Side-chain replacements in a minibinder against a Microvirga DUF6894 protein

The target was a DUF6894 family protein, or possibly one domain of it, from an unclassified Microvirga.

Target sequence: MLYFFHVQLKEDVVCDTSGVELPDIESARSIALQSARELVAEAVRLGRDTDFEAILVADVHGSPIIHVAAGDVVPNSLRHQTRSPALL

Starting binder sequence: SEEERERALARAVARGDEEALEREARKLSEEELERAARSGDILIALGAKYALIFRLTEDRSYFDLFLRAVKRLPGVGQVVFQVIMSEIRRAQ

Folding the sequences together gives this model.
Amino acid sequence: MLYFFHVQLKEDVVCDTSGVELPDIESARSIALQSARELVAEAVRLGRDTDFEAILVADVHGSPIIHVAAGDVVPNSLRHQTRSPALL
Amino acid sequence: SEEERERALARAVARGDEEALEREARKLSEEELERAARSGDILIALGAKYALIFRLTEDRSYFDLFLRAVKRLPGVGQVVFQVIMSEIRRAQ
Repeated sequence: MLYFFHVQLKEDVVCDTSGVELPDIESARSIALQSARELVAEAVRLGRDTDFEAILVADVHGSPIIHVAAGDVVPNSLRHQTRSPALL
Repeated sequence: SEEERERALARAVARGDEEALEREARKLSEEELERAARSGDILIALGAKYALIFRLTEDRSYFDLFLRAVKRLPGVGQVVFQVIMSEIRRAQ
């Protein structure tokens, strides 16, 4: 089945025009999670801010089926050091 | 031949062999790389994407990120490549 991995940035969306052929939705979720982890980890490794906000997975009809935010891949203990009201 | 060079690039991707990737990437023209990046063979397409990153930027962190992403899964490499190219183009 064909899945489309769009990348949401602060001021842009990098649209996936090709898609990725995968056996099931669990495979798409794994790719979305691992991609988000790599992008967040790279910002940390380089000590710089990132525009990366989320991976959005859509099916062939453009229906959103998975959303992985950058914050979703940060360990909970590290998030508790930030008192952001926007999460609530 | 172009096909032989494409296969060498794909094998370097499969091994994660950075030195081989750099060596093989230099053997293909930019036009050949763009053609290879659209290949239906995922390893050839990823190898061409590696090579394009090297040719478009001096920031090695992009190549290192792409290599790590591909080592996790080829699909992770493809998603990460989209972001890398977006960042390179914005820096231009």

The target site combined a helical face, running from Ile31 to Leu46, with strand residues such as Phe5, Val7 and Val14. Its hydrophobic surface was bordered by acidic residues, including Asp12, Asp16, Glu38, Glu42 and Asp51. The starting binder met it through helices 5 and 6.

All structures and effects on binding were computed, and are best read as plausible estimates rather than measurements. Each variant carried replacements in the binder and was compared with the parent sequence, the best design up to that point.

1. p.Ile42Pro + p.Arg72Glu + p.Leu73Asp + p.Ser86His was predicted to boost binding. In helix 6, His86 kept serine's contact with target Val14 and added packing and a hydrogen bond to Asp12, a plausible source of the gain. Loop residue Asp73 rested against target Ile31, which leucine had only grazed, while position 42 in helix 4 stayed off the interface. The gain came despite Glu72 in helix 5 trading a salt bridge with target Glu38 for a like-charge pairing. All four replacements entered the parent sequence.

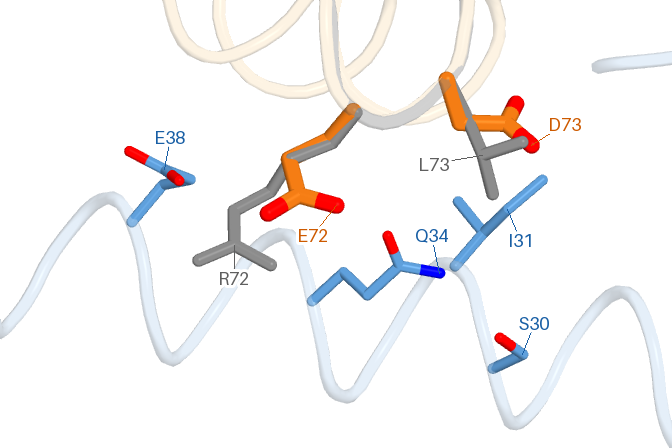
Binder p.Arg72Glu and p.Leu73Asp near target Ile31, Gln34 and Glu38, with old side chains in gray, new ones in orange and target residues in blue. Each close-up shows one of several predicted models, with close polar atoms joined by dashes; the text follows the consensus of the predictions, so the two can differ.

2. With p.Glu72Asp + p.Val76Tyr + p.Val83Ile + p.His86Gly, predicted affinity decreased sharply. No reliable binding arrangement emerged. In the parent's helix 6, Val76 lay against target Ile31, Gln34 and Ser35, and Val83 against Val7 and Leu39. Tyrosine may have crowded the former patch, while glycine removed the side chain that bonded to target Asp12.

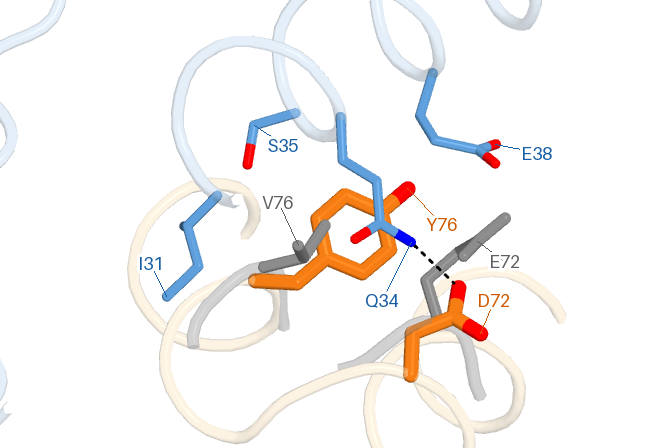
Binder p.Val76Tyr and p.Glu72Asp beside target Ile31, Gln34, Ser35 and Glu38.

3. p.Ser61Phe + p.Leu65Trp was predicted to diminish binding greatly. Both helix 5 residues reached further: Phe61 added target Glu42 to its Leu46 contact, and Trp65 added Leu39 and a hydrogen bond to Glu38. However, binder Val76 lost target Ile31 and Ser35, suggesting that the rings together displaced neighboring packing.

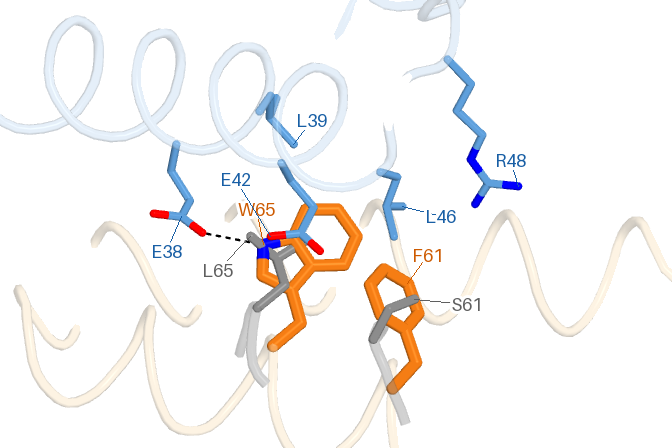
Binder p.Leu65Trp and p.Ser61Phe with target Glu38, Leu39, Glu42 and Leu46.

4. For p.Leu65Gly + p.Glu72Ile + p.Val76Gln + p.Val79Leu, predicted affinity decreased steeply. The model could not place the binder with confidence. Glycine removed the side chain lying on target Glu38 and Glu42, and position 76 became polar. Leucine may also have been too long for the helix 6 position where Val79 met target Phe5 and Ser35.

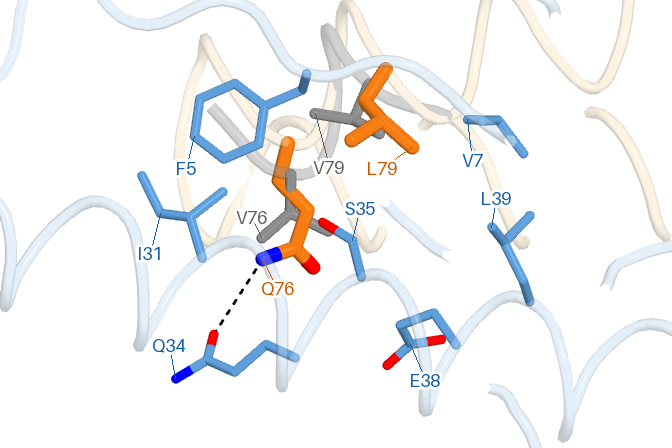
Binder p.Val79Leu and p.Val76Gln among target Phe5, Ile31, Gln34 and Ser35.

5. p.Ser61Gln + p.Leu65Lys + p.Arg68Trp + p.Val79Leu was predicted to diminish binding severely. The complex was too uncertain to assign contacts. Tryptophan could not reproduce the salt bridge from Arg68 in helix 5 to target Glu42, and Leu79 was again present, but no single cause could be separated.

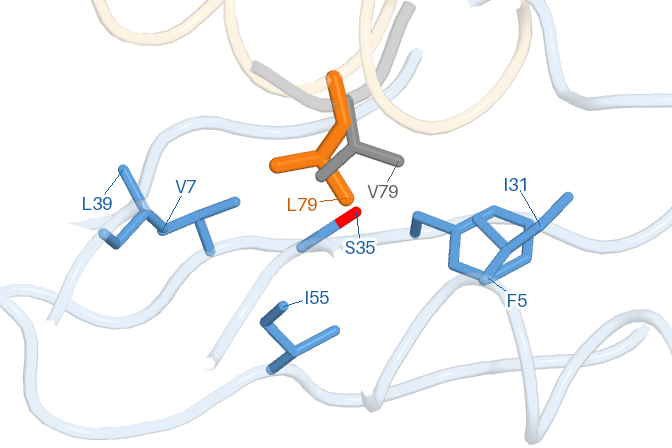
Binder p.Val79Leu with target Phe5, Val7, Ser35 and Leu39.

6. Predicted affinity decreased with p.Asp59Gln + p.Leu65Arg + p.Gln82Tyr + p.His86Arg. Arg65 and Arg86 formed salt bridges with target Glu42 and Asp12, respectively, and Tyr82 in helix 6 hydrogen-bonded to Ser18. These additions were perhaps outweighed by losses: the salt bridge from binder loop residue Asp59 to target Arg48 disappeared, as did some packing by binder Ser61, Val76 and Gln78.

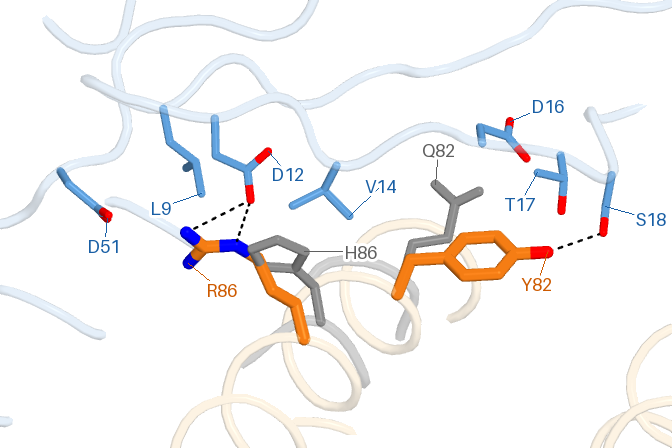
Binder p.Gln82Tyr and p.His86Arg near target Asp12, Val14, Asp16 and Ser18.

7. p.Gln82Lys + p.Val83Tyr left predicted affinity essentially unchanged. Lys82 added a salt bridge to its contact with target Asp16, while Tyr83 kept Leu39 and exchanged Val7 for Leu9. This stretch of helix 6 apparently had room for other side chains, but the pair was not retained.

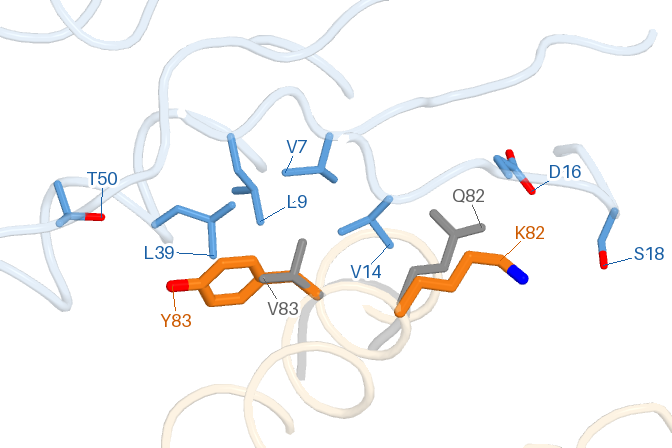
Binder p.Val83Tyr and p.Gln82Lys with target Val7, Leu9, Asp16 and Leu39.

8. p.Asp59Val + p.Val79Ala was predicted to diminish binding drastically. No dependable complex was obtained. Alanine may have underfilled the space against target Phe5 and Ser35, although the simultaneous removal of the charge that paired with target Arg48 could also have contributed.

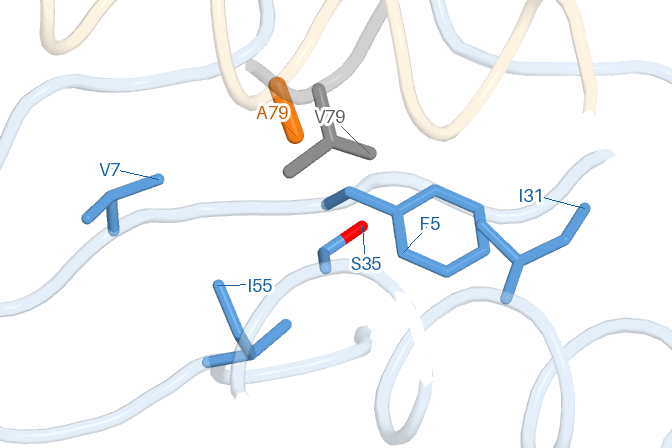
Binder p.Val79Ala facing target Phe5, Val7, Ile31 and Ser35.

9. Under p.Arg68Trp + p.Gly75Tyr + p.Gln78Trp + p.Gln82Thr, predicted affinity decreased markedly. In helix 6, Tyr75 covered target Val20, Leu22 and Ile31, where glycine had made little contact, and Trp78 added Asp16 to its Val20 contact. Trp68 stayed on target Arg45 but lacked the Glu42 salt bridge, and Thr82 lost Asp16. The extra aromatic surface apparently could not compensate.

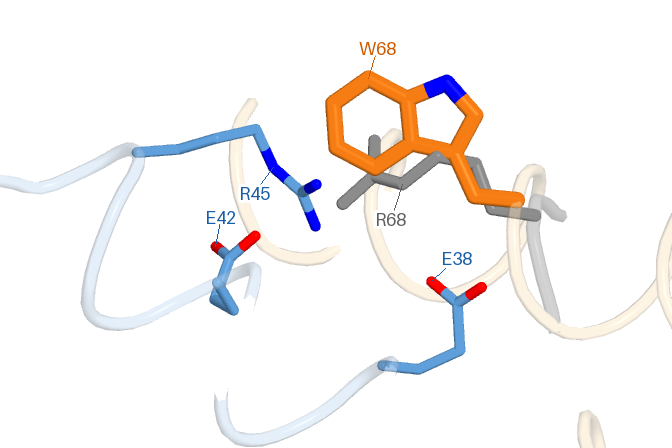
Binder p.Arg68Trp beside target Glu38, Glu42 and Arg45.

10. p.Asp59Trp + p.Glu72Phe was predicted to diminish binding substantially. Phe72 lay against target Gln34 and removed the like-charge pairing with Glu38. Trp59 found no lasting partner in place of target Arg48, and binder Arg68 and Gln78 lost packing, which may have mattered more.

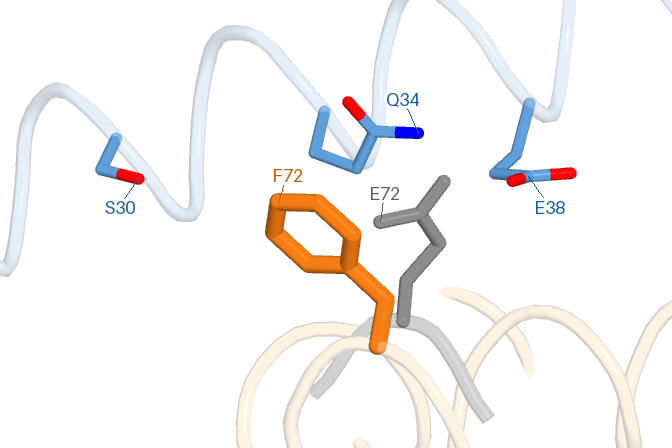
Binder p.Glu72Phe near target Ser30, Gln34 and Glu38.

11. Predicted affinity held steady with p.Gln78Arg + p.Gln82Ile. Arg78 kept target Val20, formed a salt bridge with Asp16 and hydrogen-bonded to the Gly19 backbone, while Ile82 added Val14. Lost packing by binder Asp73 and His86 may have offset these gains, and the parent sequence was kept.

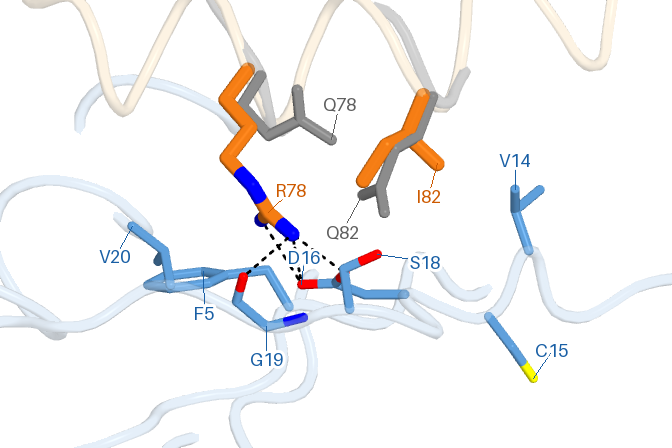
Binder p.Gln78Arg and p.Gln82Ile with target Val14, Asp16, Gly19 and Val20.

12. p.Leu43Ile + p.Glu72Arg had no appreciable effect on predicted binding. Position 43 in helix 4 made no stable target contact with either residue. Arg72 restored the original salt bridge to target Glu38, so this charge pair seemed to contribute little. Neither replacement was carried forward.

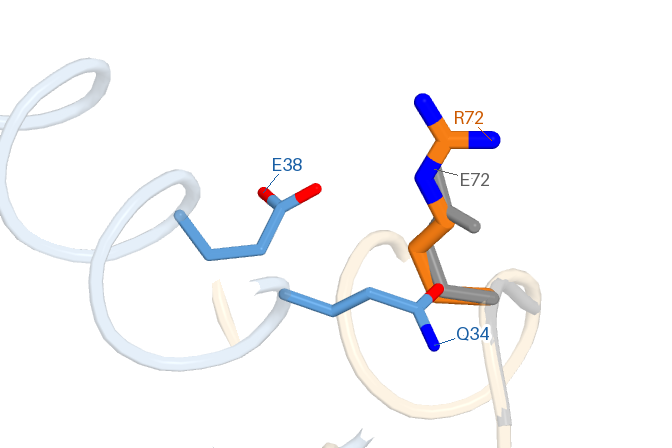
Binder p.Glu72Arg beside target Gln34 and Glu38.

13. p.Arg68Gln + p.Asp73Leu was predicted to diminish binding. Gln68 only brushed target Glu38, giving up the Glu42 salt bridge and Arg45 packing, and Leu73 loosened the contact with Ile31. The result was consistent with a useful role for binder Arg68 despite the nearby positive charge of target Arg45, though either replacement could have been responsible.

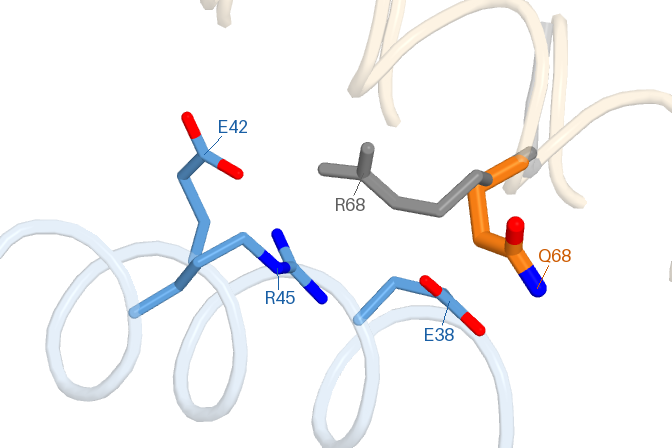
Binder p.Arg68Gln with target Glu38, Glu42 and Arg45.

14. With p.Leu65Ala + p.Gln82Trp, predicted affinity decreased. Trp82 gained a hydrogen bond to target Asp16, but the shorter Ala65 kept only Glu42 and no longer reached Glu38. Binder Gln78 also left target Val20, so reduced packing was a possible explanation.

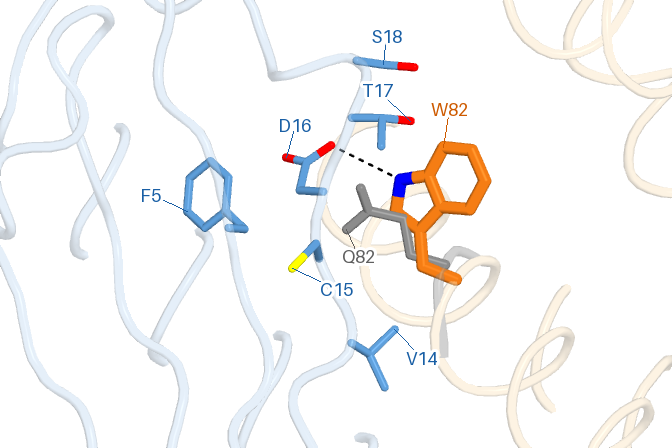
Binder p.Gln82Trp near target Phe5, Val14, Asp16 and Ser18.

15. p.Leu65Phe + p.Glu72Arg left predicted binding about the same. Phe65 kept leucine's partners and added target Leu39, and Arg72 paired with Glu38, while binder Ser61 lost target Leu46. An aromatic ring was thus tolerated at position 65 in this setting, but the parent sequence remained in place.

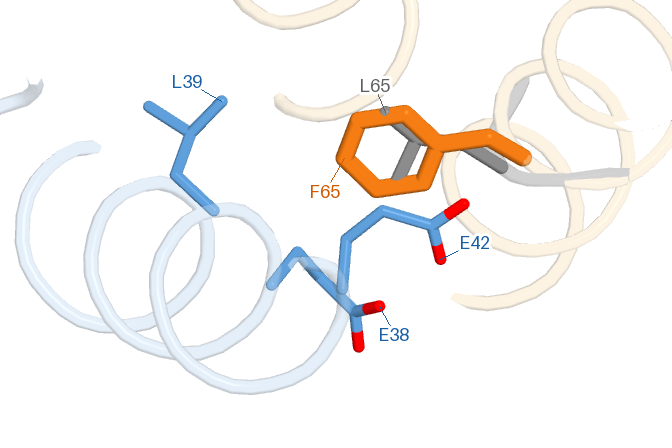
Binder p.Leu65Phe against target Glu38, Leu39 and Glu42.

16. p.Gly75Ile + p.Val79Trp was predicted to diminish binding heavily. The binder's position on the target became uncertain. Both replacements added bulk to one face of helix 6, plausibly preventing its close approach to target Phe5, Val20, Ile31 and Ser35.

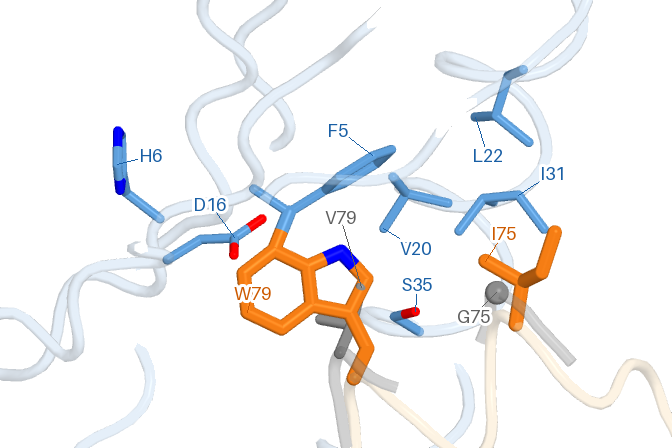
Binder p.Val79Trp and p.Gly75Ile among target Phe5, Val20, Ile31 and Ser35.

17. Predicted affinity decreased strongly with p.Ser61Arg + p.Val76Glu. Arg61 still touched target Leu46, while Glu76 kept Ile31 and Gln34 but lost Ser35. A carboxylate against hydrophobic Ile31 was probably unfavorable, although binder Arg68 also lost its packing on target Arg45.

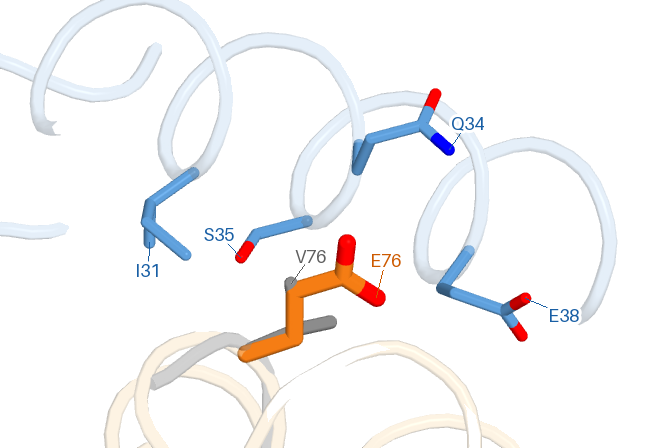
Binder p.Val76Glu with target Ile31, Gln34, Ser35 and Glu38.

18. p.Val13Leu + p.Phe63Arg was predicted to boost binding. Neither position 13 in helix 1 nor position 63 in helix 5 touched the target consistently, before or after. Contacts therefore did not explain the gain, which might have reflected changes within the binder's own fold. Both replacements were retained.

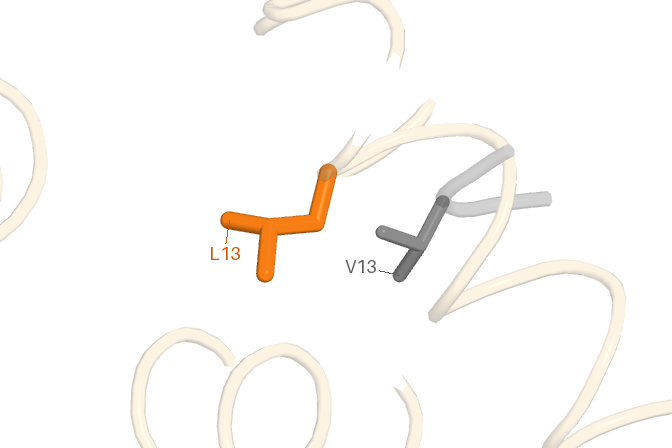
Binder p.Val13Leu, with no target residue close enough to be drawn.

The best design overall was variant 18, which carried p.Val13Leu + p.Ile42Pro + p.Phe63Arg + p.Arg72Glu + p.Leu73Asp + p.Ser86His. Its interface was modelled with confidence, and its predicted affinity was far above that of the starting binder.

Final binder sequence: SEEERERALARALARGDEEALEREARKLSEEELERAARSGDPLIALGAKYALIFRLTEDRSYRDLFLRAVKEDPGVGQVVFQVIMHEIRRAQ

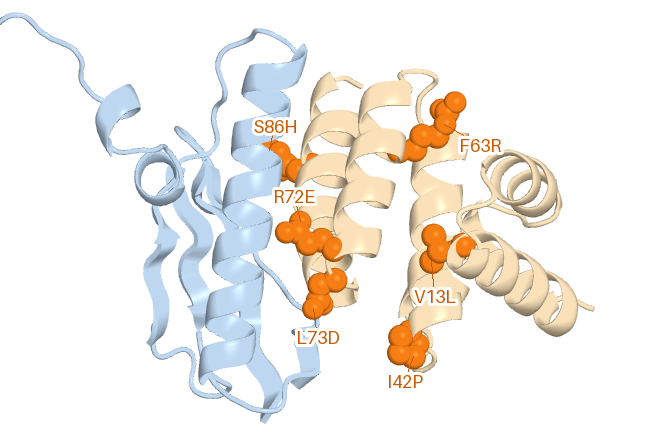
The whole final complex, with the target in pale blue, the binder in pale orange and side chains that differ from the start as orange spheres.

Because replacements were always combined, individual preferences remained inferences. The predictions favored a compact hydrophobic face on binder helix 6, with Val76, Val79, Val80 and Val83 covering target Phe5, Val7, Ile31, Ser35 and Leu39. Every variant altering Gly75, Val76 or Val79 showed a large predicted loss. On helix 5, the predictions favored a small Ser61 against target Leu46 and leucine or phenylalanine at position 65 over Glu42.

Around this core, the favored polar contacts were binder Arg68 with target Glu42 and His86 with Asp12, while Arg90 paired with Asp51 in both the starting and final designs. Binder Asp59 also appeared worth keeping, although its salt bridge to target Arg48 was not among the final contacts. Binder positions 72, 78, 82 and 83 accepted some alternatives without predicted benefit. The predictions argued against added bulk at positions 61 and 75, a polar or large residue at 76, resizing Val79, and gaining salt bridges or aromatic contacts at the expense of existing packing.